The binder covers a largely helical surface of a response regulator transcription factor from Actinomycetes, where a hydrophobic patch lies alongside a short polar loop and a group of arginines. All structures here are predicted, and every binding outcome is computed from their interfaces rather than measured.

Target sequence: MTMMADERMRTGGRAGDAVGGRPEMDFATLTERELEVLVLLASGEQNRWLARRLGITERTVRAHTSSIVRKLNLKSRFEAAIVSYLHAEDIRGHQGAASVI

Starting minibinder, 76 residues: MSRRRIRDLYSPALLRRLARFWREFMRRFRRLRRENPGDGPAEIFAIFAGYLEANKPIVDLYNQVEADYAAADAAQ

Predicted starting complex, target first:
């Protein structure tokens, strides 16, 4: 009855490895431009359209897309588009302060 | 002196096919979401990861084309 070490090492962590699709994304590592590109990737539009909407070049869109993919540990812009769609609320939270008023 | 041949790295026909695949990818994703409203994020991601894997050659080509265009203009 004095045995109290029931094994906190066995109850140590691990809470649903397959829960919630992708691991928690750290959108705070993205710049404001990268967040804007990430949002627009879910549109399915071409780089030309994204570039025009953002007032930048297509090459800059590609550079931001590559940076997003790397920073979020994704395999491709296709996965970034999925993430953009599935995490739209969190992404907007990182952008939205300026338009609150 | 720069050469303005960056858009000549790949044929227009290839670029149009890649653009169509990209647009269809998102269209299929939205359709699947609409047809399976009870599926959670993990299920949706797994299905689409499978779709991308089934289309790996064109997905990989798309990524290579994008990287090549980004690199070709990095020389300012």
């Amino acid at each position: 009855m004095t045995m109290m070490a029931d094994e906190r090492m066995r109850t140590g962590g691990r809470a649903g490895d397959a829960v919630g699709g992708r691991p928690e994304m750290d959108f705070a590592t993205l710049t404001e431009r990268e967040l804007e590109v990430l949002v627009l990737l879910a549109s399915g539009e071409q780089n030309r359209w994204l570039a025009r909407r953002l007032g930048i070049t297509e090459r800059t869109v590609r550079a931001h897309t590559s940076s997003i993919v790397r920073k979020l540990n994704l395999k491709s812009r296709f996965e970034a588009a999925i993430v953009s769609y599935l995490h739209a609320e969190d992404i907007r939270g990182h952008q939205g302060a300026a338009s609150v008023i | 002196m720069s050469r303005r041949r960056i858009r000549d790295l790949y044929s227009p026909a290839l670029l149009r096919r890649l653009a169509r695949f990209w647009r269809e990818f998102m269209r299929r994703f939205r359709r699947l979401r609409r047809e399976n409203p009870g599926d959670g994020p993990a299920e949706i991601f797994a299905i689409f990861a499978g779709y991308l894997e089934a289309n790996k050659p064109i997905v990989d080509l798309y990524n290579q084309v994008e990287a090549d265009y980004a690199a070709a203009d990095a020389a300012q």

The target's patch comprises Phe78, Ala81, Ile82, Tyr85 and Leu86, its loop runs from Gly44 to Gln46, and the arginines are Arg59, Arg62 and Arg77. Helix 1 of the binder spans the loop and the patch, while helix 2 runs from the patch to the arginines. Each round modifies the best design so far, called the baseline, and is compared with it.

## Round 1: Phe25Trp

Phe25Trp, in helix 1, is predicted to give a worse binder. Phenylalanine rests against target Phe78 and Ile82, and tryptophan keeps both while also reaching Ala81. The added contact brings no benefit, perhaps because the larger ring fits this space less well. Phe25 stays.

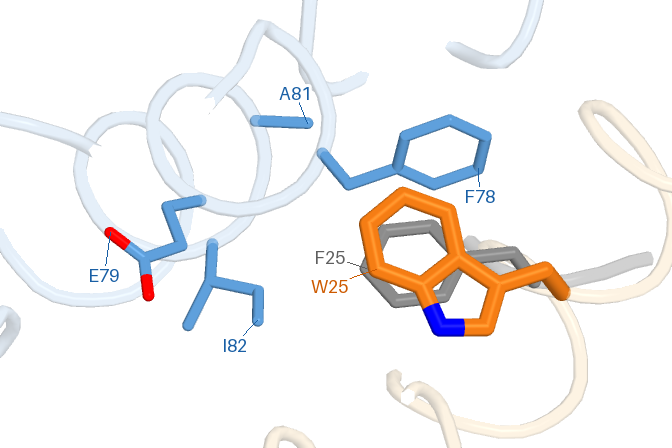
Phe25Trp with the old binder laid onto the new pose, showing the old side chain in gray, the new in orange, and target Phe78, Glu79, Ala81 and Ile82 in blue. In every panel, a dashed line is a polar contact in that particular model; some don't hold up in repeat predictions, and the text doesn't count them.

## Round 2: Asp73Glu

Asp73Glu, in helix 2, holds a large predicted advantage over the baseline. Aspartate only lies against target Arg59. Glutamate contacts both Arg59 and Arg62, forms a salt bridge with Arg62 and hydrogen-bonds to Arg59 through its own backbone. The extra methylene probably brings the same negative charge within reach of Arg62. This variant becomes the baseline.

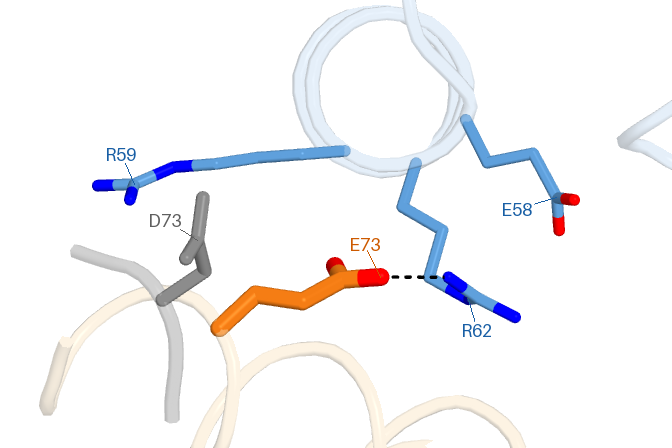
Asp73Glu beside target Glu58, Arg59 and Arg62.

## Round 3: Glu73Ile

When Glu73Ile is introduced, modelled binding declines sharply. Isoleucine still touches target Arg59 but loses the hydrogen bond to it and the salt bridge to Arg62. Binder Ala19 also parts from target Gln46. Nonpolar contact appears to be a poor substitute for charge pairing here, and Glu73 is kept.

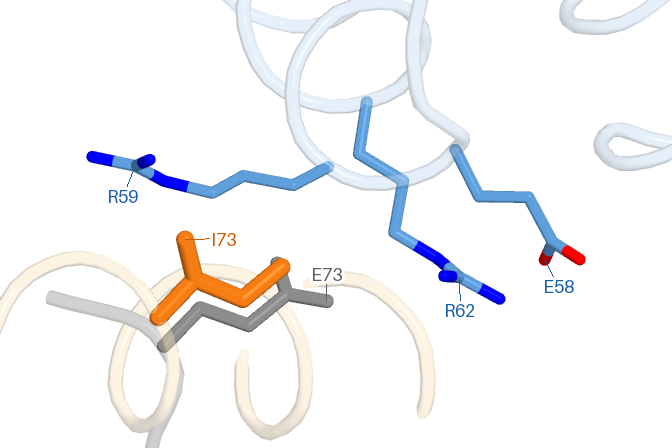
Glu73Ile with target Glu58, Arg59 and Arg62.

## Round 4: Phe25Ala

In silico, the affinity of Phe25Ala falls far below that of the baseline. Alanine gives up target Phe78 and Ile82 and finds no lasting partner. Nearby, binder Trp22 loses its contacts with target Leu41 and Arg77 and its hydrogen bond to the Glu45 backbone. The Phe25 ring, which is retained, seems both to cover the patch and to help seat Trp22.

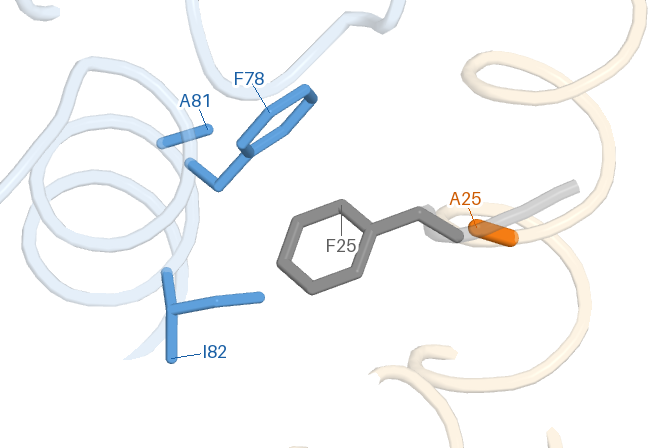
Phe25Ala facing target Phe78, Ala81 and Ile82.

## Round 5: Arg23Glu

With the baseline as reference, Arg23Glu in helix 1 is computed to be worse. Arginine only grazes target Gly44, whereas glutamate hydrogen-bonds to Gln46. Elsewhere in the binder, Ala19 trades packing for a backbone hydrogen bond to target Gln46, Met26 gains target Ala81, and Glu73 stops packing against target Arg62. A negative charge near target Glu45 may cost more than the new bonds return, and Arg23 remains.

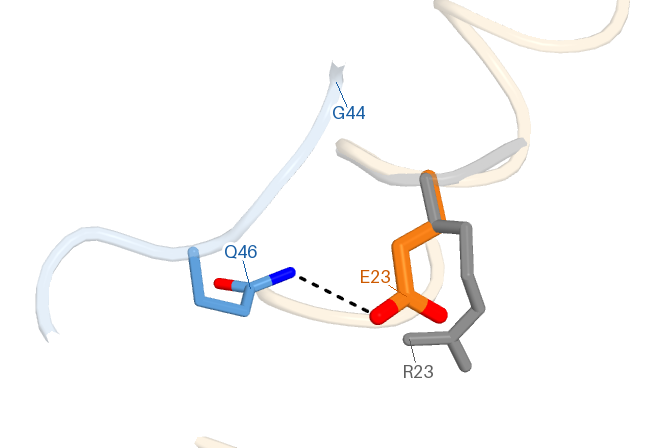
Arg23Glu near target Gly44 and Gln46, with the old binder overlaid on the new pose.

## Round 6: Ala70Ile

Ala70Ile, in helix 2, is expected to make a weaker binder. Alanine scarcely meets target Arg62, while isoleucine presses against it. Binder Glu66 gains packing on that arginine as Glu73 loses it. In helix 1, Met26 gains target Ala81 and Ala19 loses target Gln46. Bulk between the two glutamates may disturb their arrangement around Arg62, and the replacement is dropped.

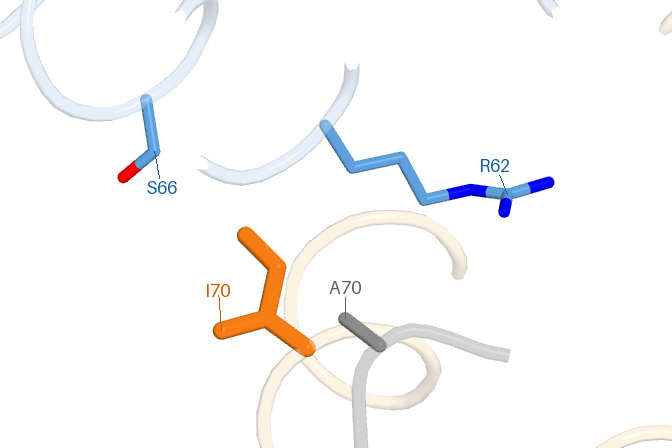
Ala70Ile beside target Arg62 and Ser66.

## Round 7: Glu66Gln

Between Glu66Gln and the baseline, the predicted advantage goes to the baseline. Glutamine preserves the hydrogen bond from helix 2 to target Asn47 but cannot form the salt bridges with Arg62 and Arg77. Because the two side chains are so alike in shape, the missing charge is the likely cause.

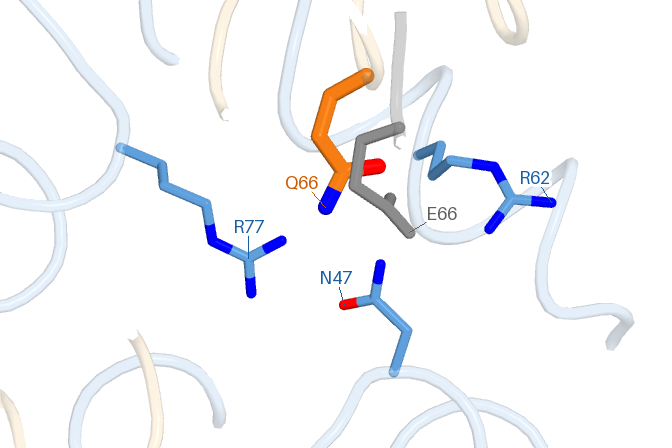
Glu66Gln among target Asn47, Arg62 and Arg77.

## Round 8: Ala70Tyr

With Ala70Tyr in place, computed binding declines. Tyrosine reaches much further than alanine, touching target Arg59, Arg62 and Ala63 and hydrogen-bonding to Arg59. Binder Glu66 again gains packing against Arg62, while Glu73 loses both that packing and its backbone hydrogen bond to Arg59. Like isoleucine, tyrosine seems to gain its contacts at the expense of Glu73. Ala70 stays.

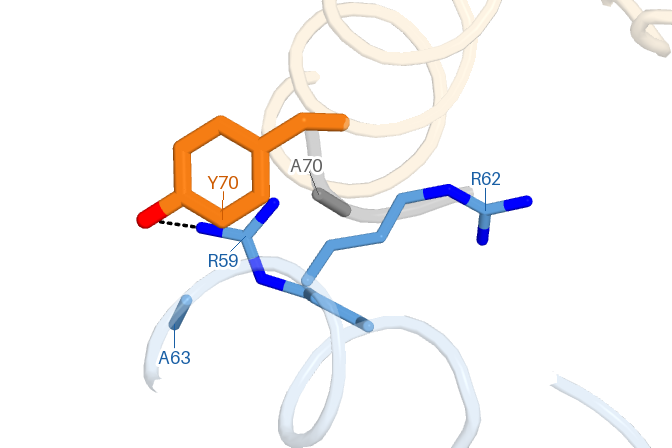
Ala70Tyr with target Arg59, Arg62 and Ala63.

## Round 9: Ala49Lys

The modelled affinity of Ala49Lys is on par with the baseline. Neither residue makes a persistent contact with the target from this helix 2 position, which probably explains why the added length and charge are tolerated. The replacement is not carried forward.

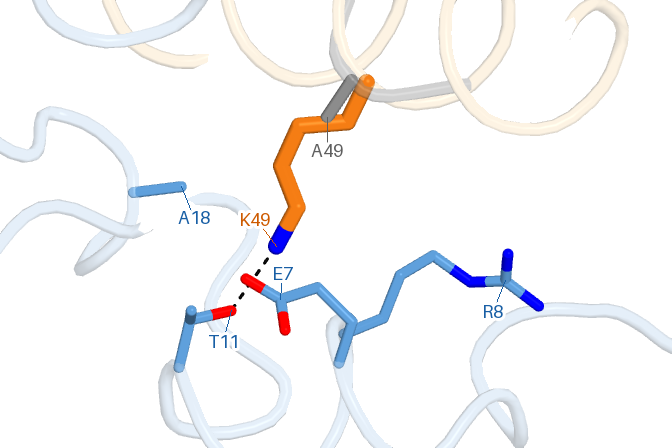
Ala49Lys with target Glu7, Arg8, Thr11 and Ala18, the old binder overlaid on the new pose.

## Round 10: Phe48Ala

Measured against the baseline by prediction alone, Phe48Ala in helix 2 is better. Alanine still touches target Ile82, the only partner of the phenylalanine. The binder shifts on the target, and its Met26 picks up target Ala81. Removing the ring may let the helices settle more favorably over the patch. Ala48 joins Glu73 in the baseline.

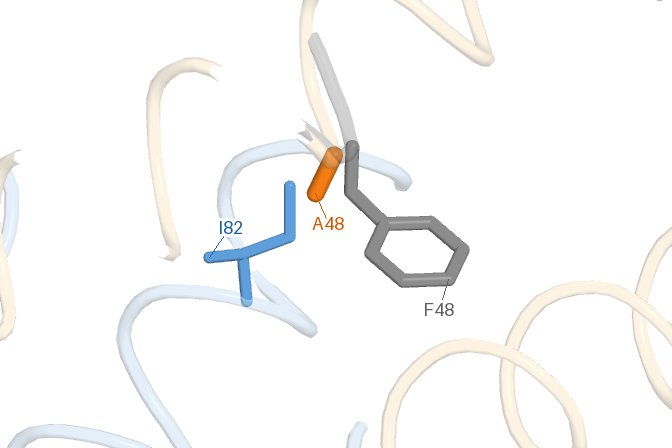
Phe48Ala against target Ile82.

## Round 11: Phe21Ile

Phe21Ile, in helix 1, is probably a neutral change, according to the prediction. The contact with target Phe78 disappears, and isoleucine holds no other. Binder Trp22, Phe25, Leu52, Val59 and Tyr62 also surround Phe78, which may make this ring dispensable. The baseline keeps Phe21.

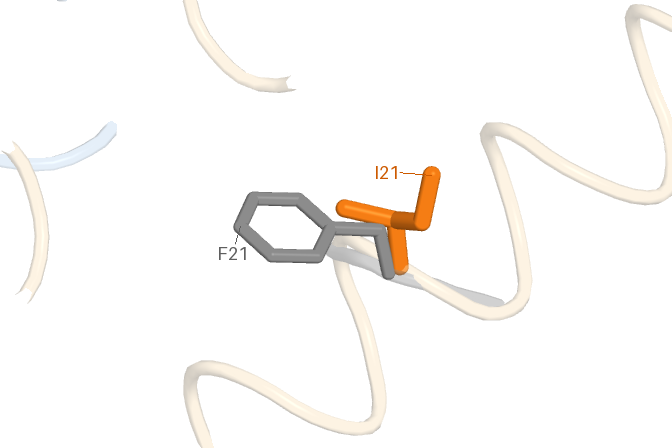
Phe21Ile with the old binder overlaid on the new pose and no target residue near enough to draw.

## Round 12: Arg33Val

Arg33Val, in helix 1, ties with the baseline in predicted binding. Both side chains lie against target Tyr85, suggesting that this contact needs neither the charge nor the length of arginine. The baseline is unchanged.

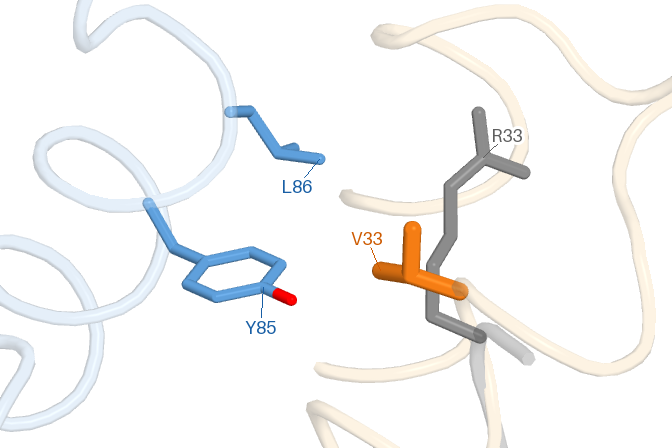
Arg33Val beside target Tyr85 and Leu86.

## Round 13: Arg23Gln

When Arg23Gln is introduced, modelled binding holds steady. Arginine brushes target Gly44, and glutamine makes similarly faint contact with Gly44 and Glu45. The positive charge thus seems unnecessary, and the earlier decline with glutamate more likely reflects the added acid. Arg23 is retained.

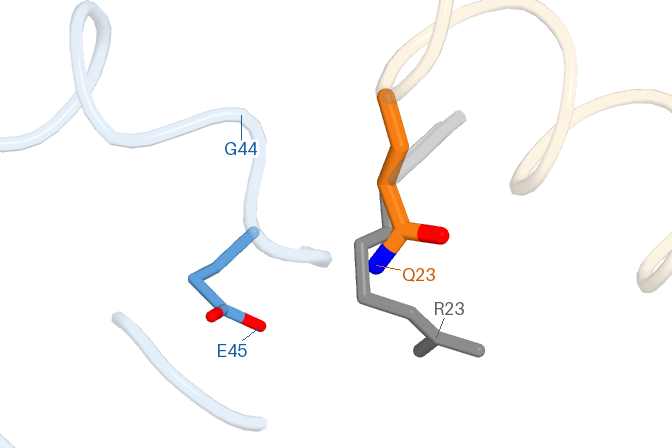
Arg23Gln near target Gly44 and Glu45.

## Round 14: Met26Trp

In silico, Met26Trp in helix 1 lowers affinity steeply. Tryptophan keeps methionine's contacts with target Ala42, Gly44 and Ala81 and adds Tyr85, but the binder moves. Its Arg33 gains target Leu86, while Ala19 loses target Gln46, Trp22 loses target Leu41, and Arg30 loses its hydrogen bond to the target's Ala42 backbone. The rigid indole probably wedges the helix out of position, and the flexible Met26 stays.

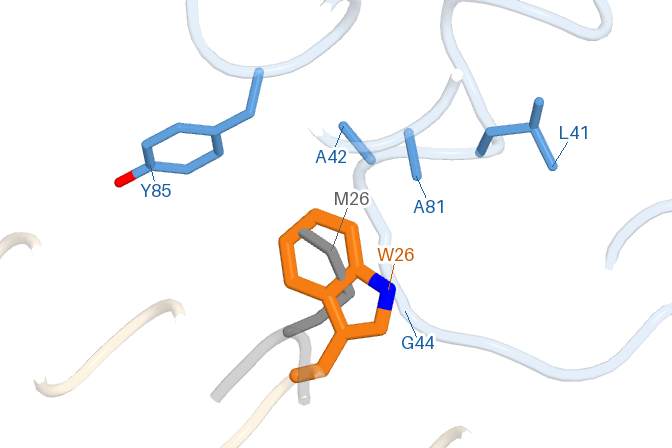
Met26Trp among target Leu41, Ala42, Gly44, Ala81 and Tyr85.

## Round 15: Glu66Phe

Relative to the baseline, Glu66Phe is computed to be worse. The ring lies against target Arg62, Thr65 and Arg77 but forfeits the salt bridges and the hydrogen bond to Asn47. Binder Tyr62 gains a hydrogen bond to target Arg77, and Trp22 loses target Leu41. As with glutamine, the result points to the value of a negative charge, and Glu66 is kept.

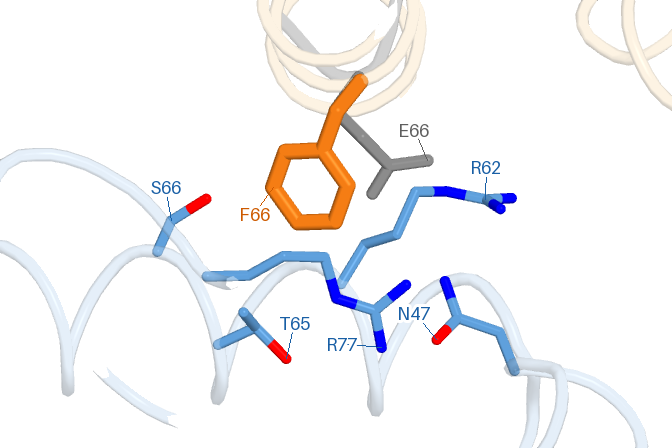
Glu66Phe with target Asn47, Arg62, Thr65 and Arg77, the old binder overlaid on the new pose.

## Round 16: Arg33Phe

Arg33Phe is expected to be a neutral change. Phenylalanine keeps the contact with target Tyr85 and adds Leu86, which binder Phe45 now also reaches. Extra packing at this end of the patch appears to add little, and the replacement is not adopted.

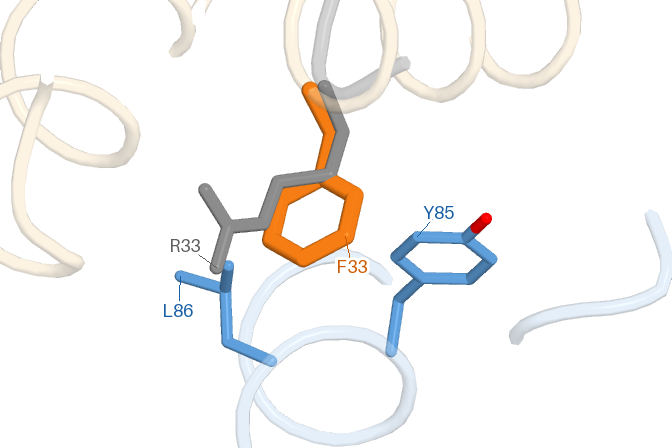
Arg33Phe beside target Tyr85 and Leu86.

## The final design

The best design of the series carries Asp73Glu and Phe48Ala and is predicted to bind far better than the starting design, with a confidently modelled interface.

Final sequence: MSRRRIRDLYSPALLRRLARFWREFMRRFRRLRRENPGDGPAEIFAIAAGYLEANKPIVDLYNQVEADYAAAEAAQ

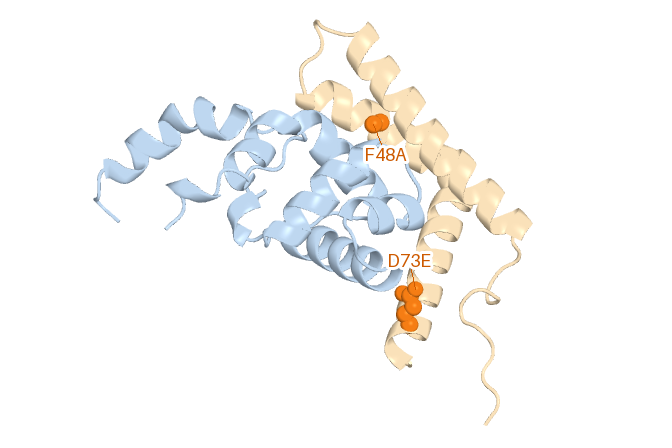
The final complex, with the target in pale blue, the binder in pale orange and the side chains that differ from the start as orange spheres.

## What the predictions favor

Over the target's hydrophobic patch, the predictions favor side chains of closely matched size. On the binder, phenylalanine outperforms both alanine and tryptophan at position 25, methionine outperforms tryptophan at 26, and alanine outperforms phenylalanine at 48. Binder Trp22, Phe29, Ile44, Phe45, Leu52, Val59 and Tyr62 also cover the patch, although no round tests them.

At the target's arginines, the predictions favor glutamate at binder positions 66 and 73, with a small alanine between them at 70. Binder positions 21, 33 and 49 tolerate the replacements tried, and 23 accepts glutamine. The changes to avoid are an acid at 23, bulk at 26 or 70, a much smaller or larger residue at 25, and loss of charge at 66 or 73, even where the new side chain touches more of the target.